The target is a DUF4873 domain-containing protein from Nocardia, or one domain of it: MRQPDADYLGPAVVVLGDREFAVRVRLRGHRQPIDGIYRWYGRVDPDSALDAAAGNRKQRVELRTTEGAANAILGDRDFWGRLRLVGHSAPPYRISTADDLDARMTR

The starting binder is a 91-residue helical miniprotein: SIQELIDFLQELLKELRILLAKVYKYGKFDVKLIKYIKNMAEKGVKRFNGQPYVVFILGEIEKLEREKNISILKFAIEHVEEIIAYLKAQQ

Structure prediction before any mutation:
Amino acid sequence: MRQPDADYLGPAVVVLGDREFAVRVRLRGHRQPIDGIYRWYGRVDPDSALDAAAGNRKQRVELRTTEGAANAILGDRDFWGRLRLVGHSAPPYRISTADDLDARMTR
Amino acid sequence: SIQELIDFLQELLKELRILLAKVYKYGKFDVKLIKYIKNMAEKGVKRFNGQPYVVFILGEIEKLEREKNISILKFAIEHVEEIIAYLKAQQ
């Protein structure tokens, strides 16, 4: 089975208040069709320390990767209990040109 | 059975992918298709006796209907794909 495309898959640091958590994340993004605004989202692999610190409420965090940093909302959990990340505009990674090229080529 | 659940989730995934394609093609959500997908999921909850995977996906579709946010649709597609892969590995 072909794996879903990810714009960033790898290590990251979640900064929550004065604490830092080394985690692994899977991030994807897309331009909205109407206005072109880049929105990005993803999830954090389970981490007991971050889970305890985040609790059951949405938290404002900084997400740092090897490719950049951005502010995000950490919160909501998926079916497997992984914390979600949501952000917009400047993501904490390089924007993949492959998705842009594919969109342009299908016109 | 597990296979029946996989088959149902594959049909649901197909409809979610069609919805996503329409968003890219027309720049807006097909509201009738969202309601159709929600009805499919509601029937699925009943058919599979409240199966947690189906209940969770229905919740995501309900969020999608309220918010019409493409990120919610992409989350839903990814979750269905992951659940199908997990179920297949259990066979």

The site lies across the target's β-strands and adjoining loops. The strands present His30, Gln32, Tyr41, Gly42 and Val86 among charged residues, including Arg26, Arg28, Arg43, Asp76, Asp78 and Arg84. One loop contributes Pro33 and Ile34, and another Phe79 and Trp80. All structures and binding effects here are computed rather than measured, and may be mistaken.

Each design is compared with the parent sequence, meaning the best one up to that point.

## Design 1: F56M and F75P

Binder Phe56 sits in helix 3 and Phe75 in helix 4. The starting binder cannot be placed reliably on the target, so their contacts are unknown. Under F56M and F75P, the interface is predicted to become weaker.

This design has no dependable placement either, so contacts cannot explain the loss, though proline may disrupt helix 4. Neither mutation is kept.

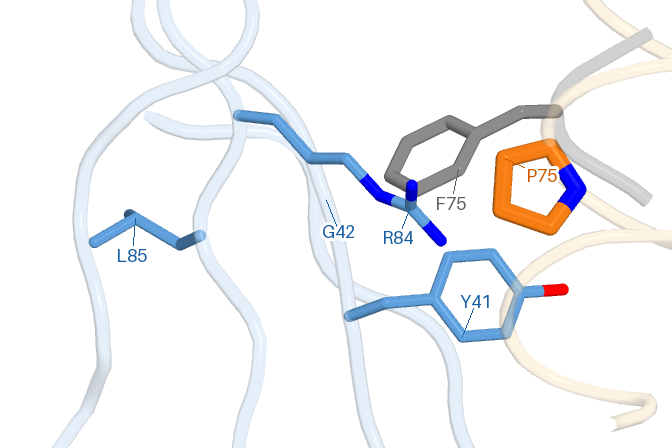
F75P near target Tyr41, Gly42 and Arg84, with the old side chain gray, the new one orange and target residues blue. Here and below, any dashes link polar atoms that lie close in one sampled model; the text follows the consensus of the predictions, so the two can differ.

## Design 2: I70E and K74R

Binder Ile70 and Lys74, both in helix 4, likewise have no assignable contacts. When binding is modelled for the I70E and K74R variant, the result is a gain over the parent sequence.

The binder now takes a defined position. Its Glu70 rests against target Gln32, while its Arg74 hydrogen-bonds to target His30 and lies against that ring and Tyr41. Arginine's flat guanidinium group plausibly suits these aromatics, but the two mutations are not tested separately. Both carry forward.

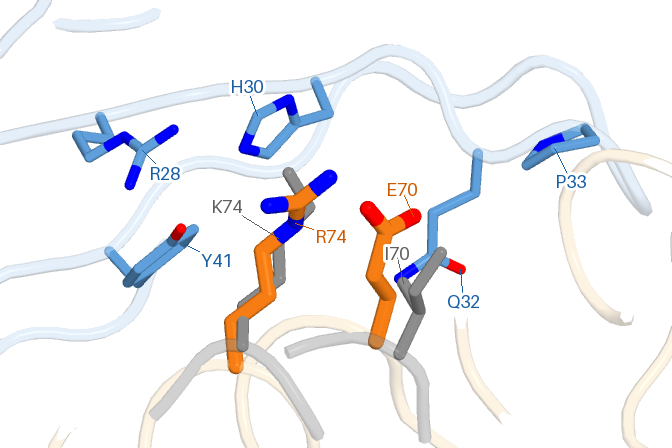
I70E and K74R with target Arg28, His30, Gln32 and Tyr41.

## Design 3: K63E and S71D

Binder Lys63, in helix 3, forms a salt bridge with target Asp76 but lies near the positive Arg84. Binder Ser71, in helix 4, touches target Tyr41. For K63E with S71D, the direction of predicted binding is downward.

Glu63 trades the salt bridge for a like-charge approach to target Asp76. Asp71 hydrogen-bonds to target Gln32 and leaves Tyr41. Either change could outweigh a new contact between binder Val23 and target Ile34. Both are dropped.

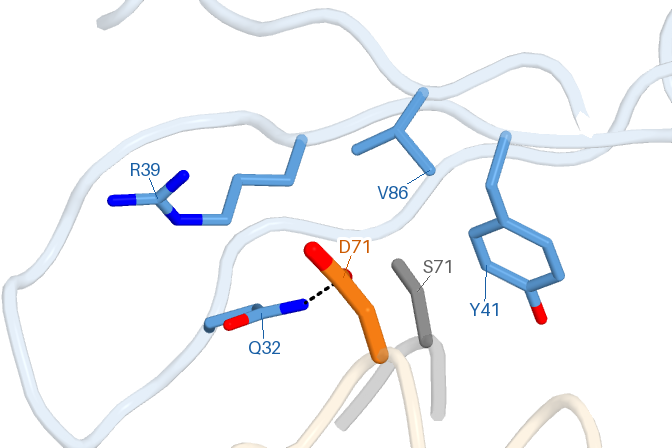
S71D with target Gln32, Arg39, Tyr41 and Val86.

## Design 4: F56Y and H79W

Binder Phe56 lies against target Asp78 and Phe79. Binder His79, in helix 4, touches the same pair and Trp80. With F56Y and H79W, the binder is expected to bind much as before.

Tyr56 keeps its packing and adds a hydrogen bond to target Arg84, while Trp79 retains target Phe79 and Trp80. Binder Glu82 also no longer sits near the like charge of target Asp78. These aromatic swaps seem tolerated together, but the parent sequence stays.

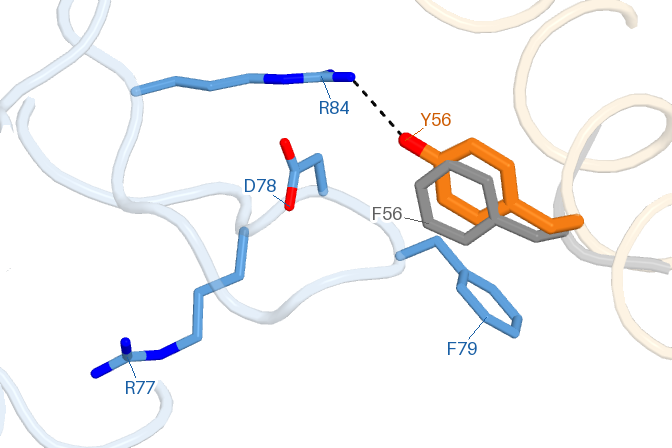
F56Y with target Asp78, Phe79 and Arg84.

## Design 5: F56E

A carboxylate replaces the binder ring that contacts target Asp78 and Phe79. With F56E, the binder is predicted to grip the target far worse.

It no longer settles into a reliable position. Glutamate probably both removes aromatic packing and brings negative charge toward target Asp78. Phe56 stays in the binder.

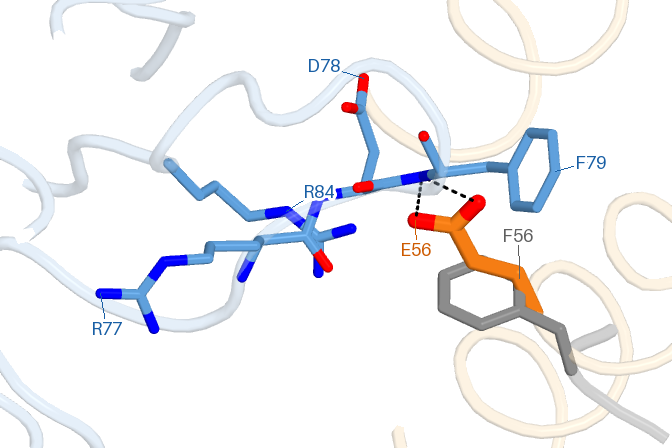
F56E with target Arg77, Asp78, Phe79 and Arg84.

## Design 6: E70D and H79D

Binder Glu70 touches target Gln32, and binder His79 touches target Asp78, Phe79 and Trp80. Should E70D and H79D be adopted, the target is expected to be held about equally tightly.

The binder shifts, bringing its Ser71 against target Val86 and its Phe75 against target Arg43. Asp70 hydrogen-bonds to target Gln32. Asp79 forms salt bridges with target Arg43 and Arg84, which may offset the lost packing and its closeness to target Asp78. Neither mutation is kept.

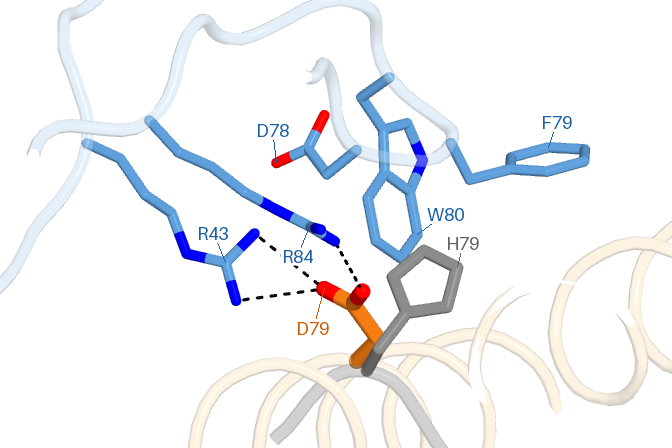
H79D with target Arg43, Asp78, Phe79, Trp80 and Arg84.

## Design 7: Y86W

Binder Tyr86, late in helix 4, leans on target Trp80. Under Y86W, the modelled interface becomes neither appreciably stronger nor weaker.

Trp86 makes no consistent target contact, suggesting that this position contributes little in this parent sequence. Tyrosine is retained.

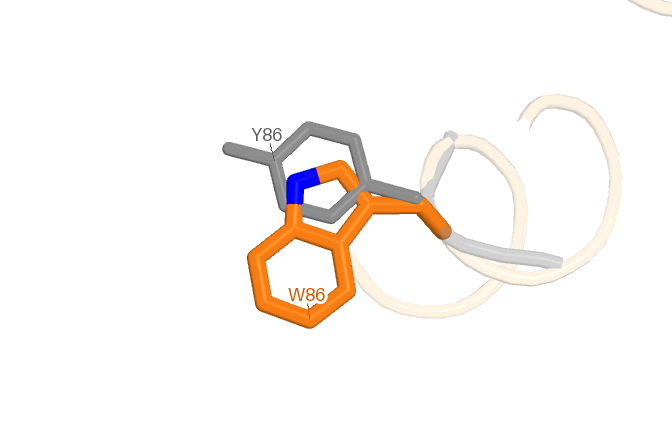
Y86W with the old binder overlaid on the new pose and no target residue near enough to draw.

## Design 8: F56I

A branched aliphatic side chain replaces binder Phe56, which meets target Asp78 and Phe79. Computed binding for the F56I variant shows a large loss relative to the parent sequence.

No trustworthy placement emerges. Since tyrosine is tolerated in design 4, the position seems to need an aromatic ring and not merely hydrophobicity. The mutation is dropped.

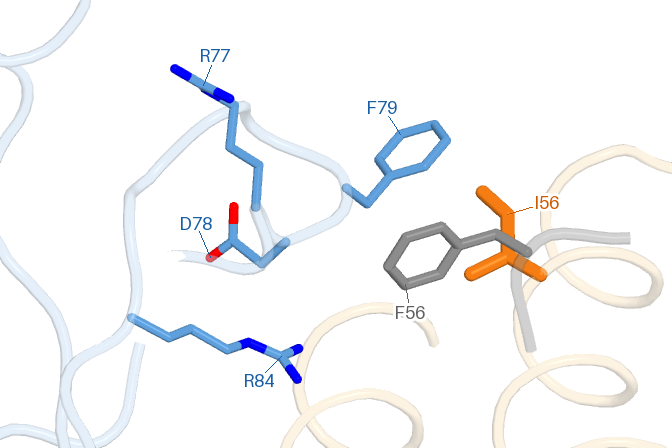
F56I with target Arg77, Asp78, Phe79 and Arg84.

## Design 9: E70M and F75Q

Binder Glu70 contacts target Gln32, while binder Phe75 covers target Tyr41, Gly42 and Arg84. For E70M with F75Q, predicted binding moves downward.

Met70 reaches target His30, Gln32 and Pro33, with a backbone hydrogen bond to Gln32, and binder Glu78 gains packing against target Tyr41. Gln75 touches target Tyr41 and hydrogen-bonds to Arg84 but leaves Gly42. Losing a ring over the flat surface at this glycine may outweigh the additions. Neither mutation is kept.

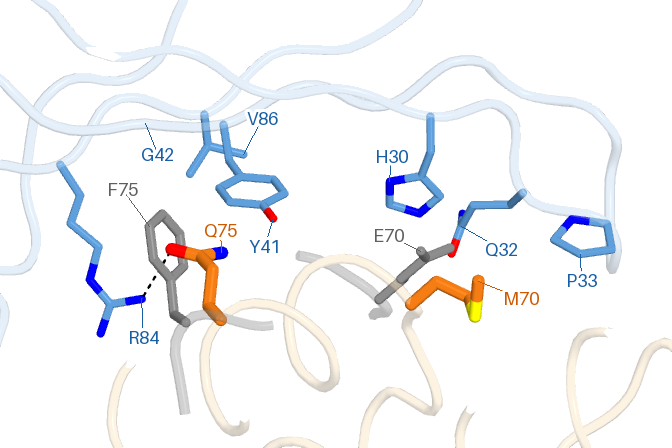
E70M and F75Q with target His30, Gln32, Pro33, Tyr41, Gly42 and Arg84.

## Design 10: F75W and H79W

Two binder rings grow: Phe75, on target Tyr41, Gly42 and Arg84, and His79, on target Asp78, Phe79 and Trp80. With F75W and H79W, the prediction is that the binder binds less avidly.

Both tryptophans keep the same partners, so the contacts do not explain the loss. H79W is tolerated in design 4, which hints at excess bulk at binder position 75. The parent sequence stays.

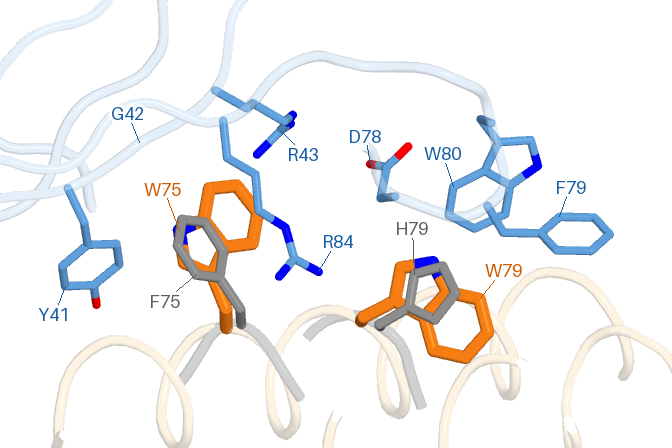
F75W and H79W with target Tyr41, Gly42, Asp78, Phe79, Trp80 and Arg84.

## Design 11: F56I and F75W

Binder Phe56 contacts target Asp78 and Phe79, and binder Phe75 contacts target Tyr41, Gly42 and Arg84. With F56I and F75W, the binder's predicted grip is far worse.

Its position on the target becomes uncertain. F56I alone does the same in design 8, so it may account for the loss, and the larger ring at 75 offers no rescue. Both are dropped.

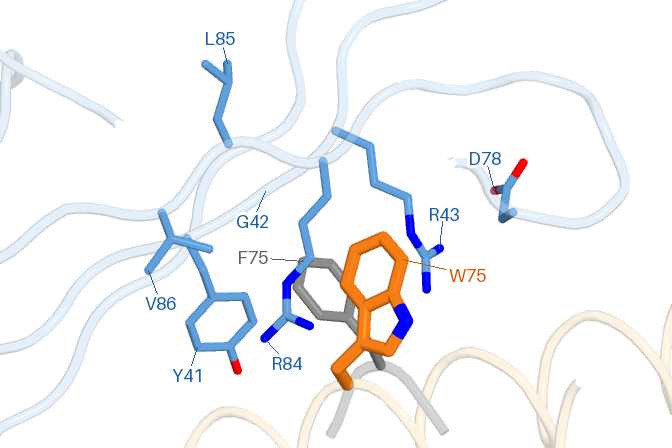
F75W with target Tyr41, Gly42, Arg43, Arg84 and Val86.

## Design 12: G27H and I83Y

Binder Gly27, in a loop, only grazes target Pro33 and Ile34. Binder Ile83, in helix 4, scarcely reaches target Trp80. Should G27H and I83Y be adopted, the target is predicted to be held far more tightly.

His27 rests on target Pro33, and Tyr83 on target Phe79 and Trp80. Binder His79 gains a hydrogen bond to the backbone of target Phe79, and binder Glu82 is no longer close to target Asp78. The larger side chains probably fill gaps beside both target loops, though their shares cannot be separated. Both carry forward.

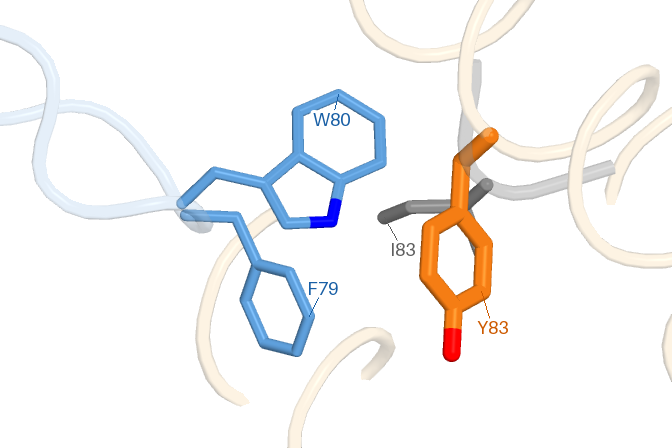
I83Y with target Phe79 and Trp80.

## Design 13: E78R

Binder Glu78, in helix 4, forms salt bridges with target Arg26 and Arg28 and a hydrogen bond with Tyr41. Under E78R, the computed interface becomes weaker.

Arg78 loses these bonds and faces both target arginines with a like charge. Repulsion in place of attraction is the likely cause, despite a new contact between binder Val23 and target Pro33. Glutamate stays.

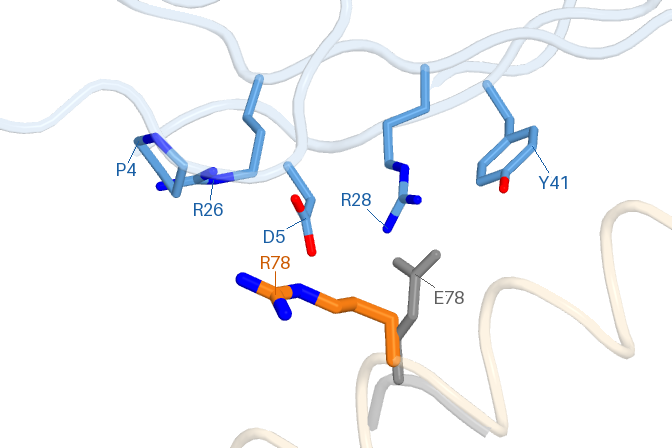
E78R with target Arg26, Arg28 and Tyr41.

## Design 14: H79M and Y86F

Binder His79 touches target Asp78, Phe79 and Trp80 and hydrogen-bonds to the Phe79 backbone. Binder Tyr86 touches target Trp80. When binding is modelled for H79M with Y86F, the result is a large loss relative to the parent sequence.

Phe86 still meets target Trp80, whereas Met79 keeps only target Asp78, making loss of the histidine the likelier cause. Binder Glu78 gains a salt bridge with target Arg43, but binder Glu82 again approaches target Asp78. Unlike aspartate in design 6, methionine forms no compensating salt bridges of its own. Neither mutation is kept.

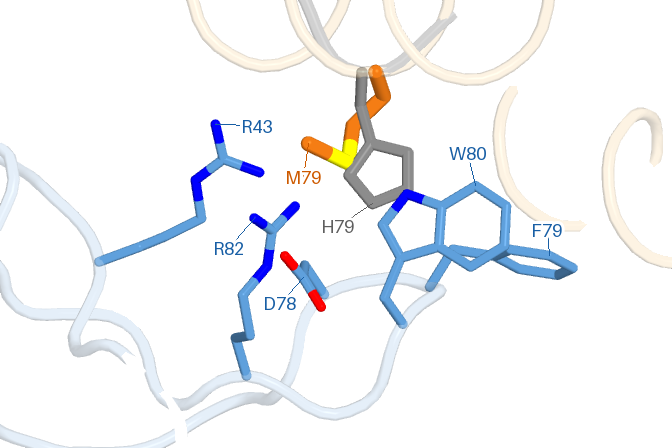
H79M with target Arg43, Asp78, Phe79 and Trp80.

## Design 15: S71L

In this parent sequence, binder Ser71 hydrogen-bonds to target Gln32 and touches Tyr41. For S71L, the direction of predicted binding is sharply upward.

Leu71 gives up the hydrogen bond and nestles among target Arg39, Tyr41 and Val86. Binder Phe75 now reaches that valine too. Burying this patch appears to be worth more than the polar contact made by serine, or by aspartate in design 3. S71L carries forward.

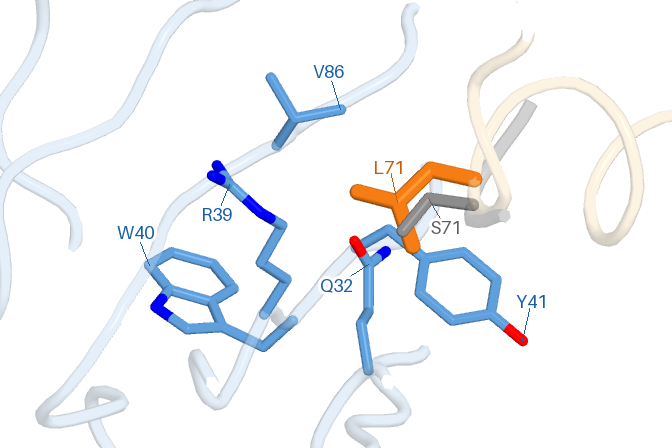
S71L with target Gln32, Arg39, Tyr41 and Val86.

## Design 16: Y53F and F75Y

Binder Tyr53, in helix 3, touches target Phe79. Binder Phe75 covers target Tyr41, Gly42, Arg84 and Val86. With Y53F and F75Y, the binder is expected to bind less avidly.

Phe53 keeps its contact. Tyr75 hydrogen-bonds to the backbone of target Gly42 and Leu85, but both it and binder Leu71 lose target Val86. Binder His79 trades its hold on target Phe79 for a hydrogen bond to Arg84, and binder Glu82 gains one to target Trp80. Accommodating the new hydroxyl may cost more in packing than these bonds return. Both mutations are dropped.

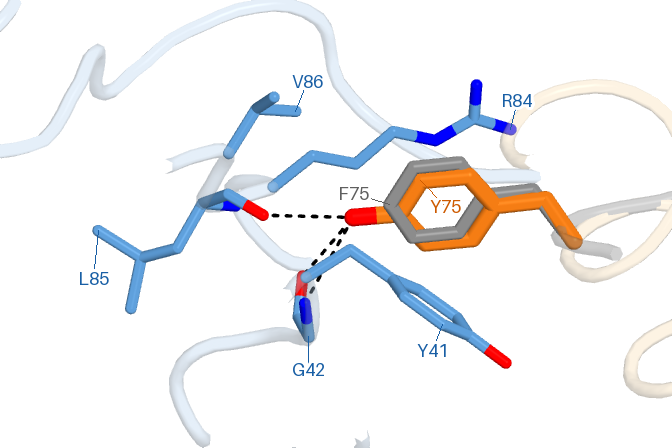
F75Y with target Tyr41, Gly42, Arg84, Leu85 and Val86.

## Design 17: L71I and E82M

Binder Leu71 contacts target Arg39, Tyr41 and Val86. Binder Glu82, in helix 4, touches target Trp80 and forms a salt bridge with target Arg82. With L71I and E82M, the predicted grip is about the same.

Ile71 keeps target Tyr41 and Val86, and Met82 keeps target Trp80. The lost salt bridge and contact with target Arg39 seem dispensable in this combination. The parent sequence stays.

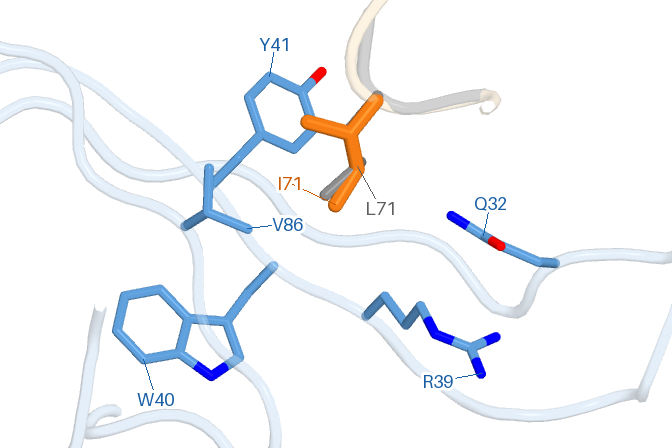
L71I with target Gln32, Arg39, Tyr41 and Val86.

## The best design and what the target favors

The best design comes from design 15 and is predicted to bind far better than the start. It carries G27H, I70E, S71L, K74R and I83Y, and its interface is modelled with confidence.

Its sequence is: SIQELIDFLQELLKELRILLAKVYKYHKFDVKLIKYIKNMAEKGVKRFNGQPYVVFILGEIEKLEREKNELILRFAIEHVEEYIAYLKAQQ

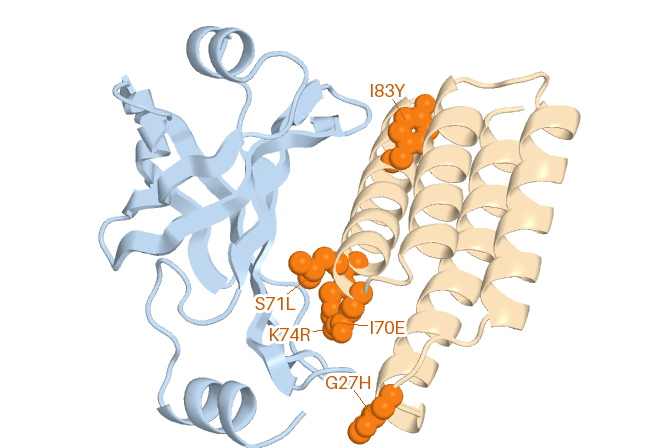
The final complex, with the target pale blue, the binder pale orange and side chains that differ from the start as orange spheres.

The predictions favor a binder whose helix 4 carries most of the interface. Along the strands, they favor an aliphatic Leu or Ile at binder position 71 against target Tyr41 and Val86, and Phe at 75 over target Gly42. Binder Glu78 supplies the negative charge for target Arg26 and Arg28. Binder Glu70 and Arg74, favored as a pair, meet target Gln32, His30 and Tyr41.

At the loops, the predictions favor rings. Target Phe79 and Trp80 are met by an aromatic at binder position 56, a hydrogen-bonding His at 79, and Tyr at 83, which is favored together with binder His27 on target Pro33. Binder positions 82 and 86 appear more permissive.

The predictions disfavor Glu or Ile at binder position 56 and Arg at 78. On the less direct evidence of paired mutations, they also disfavor Met at 79, acids at 63 and 71 together, and every tested replacement of Phe75. Extra hydrogen bonds bring no predicted gain here when they come at the expense of packing.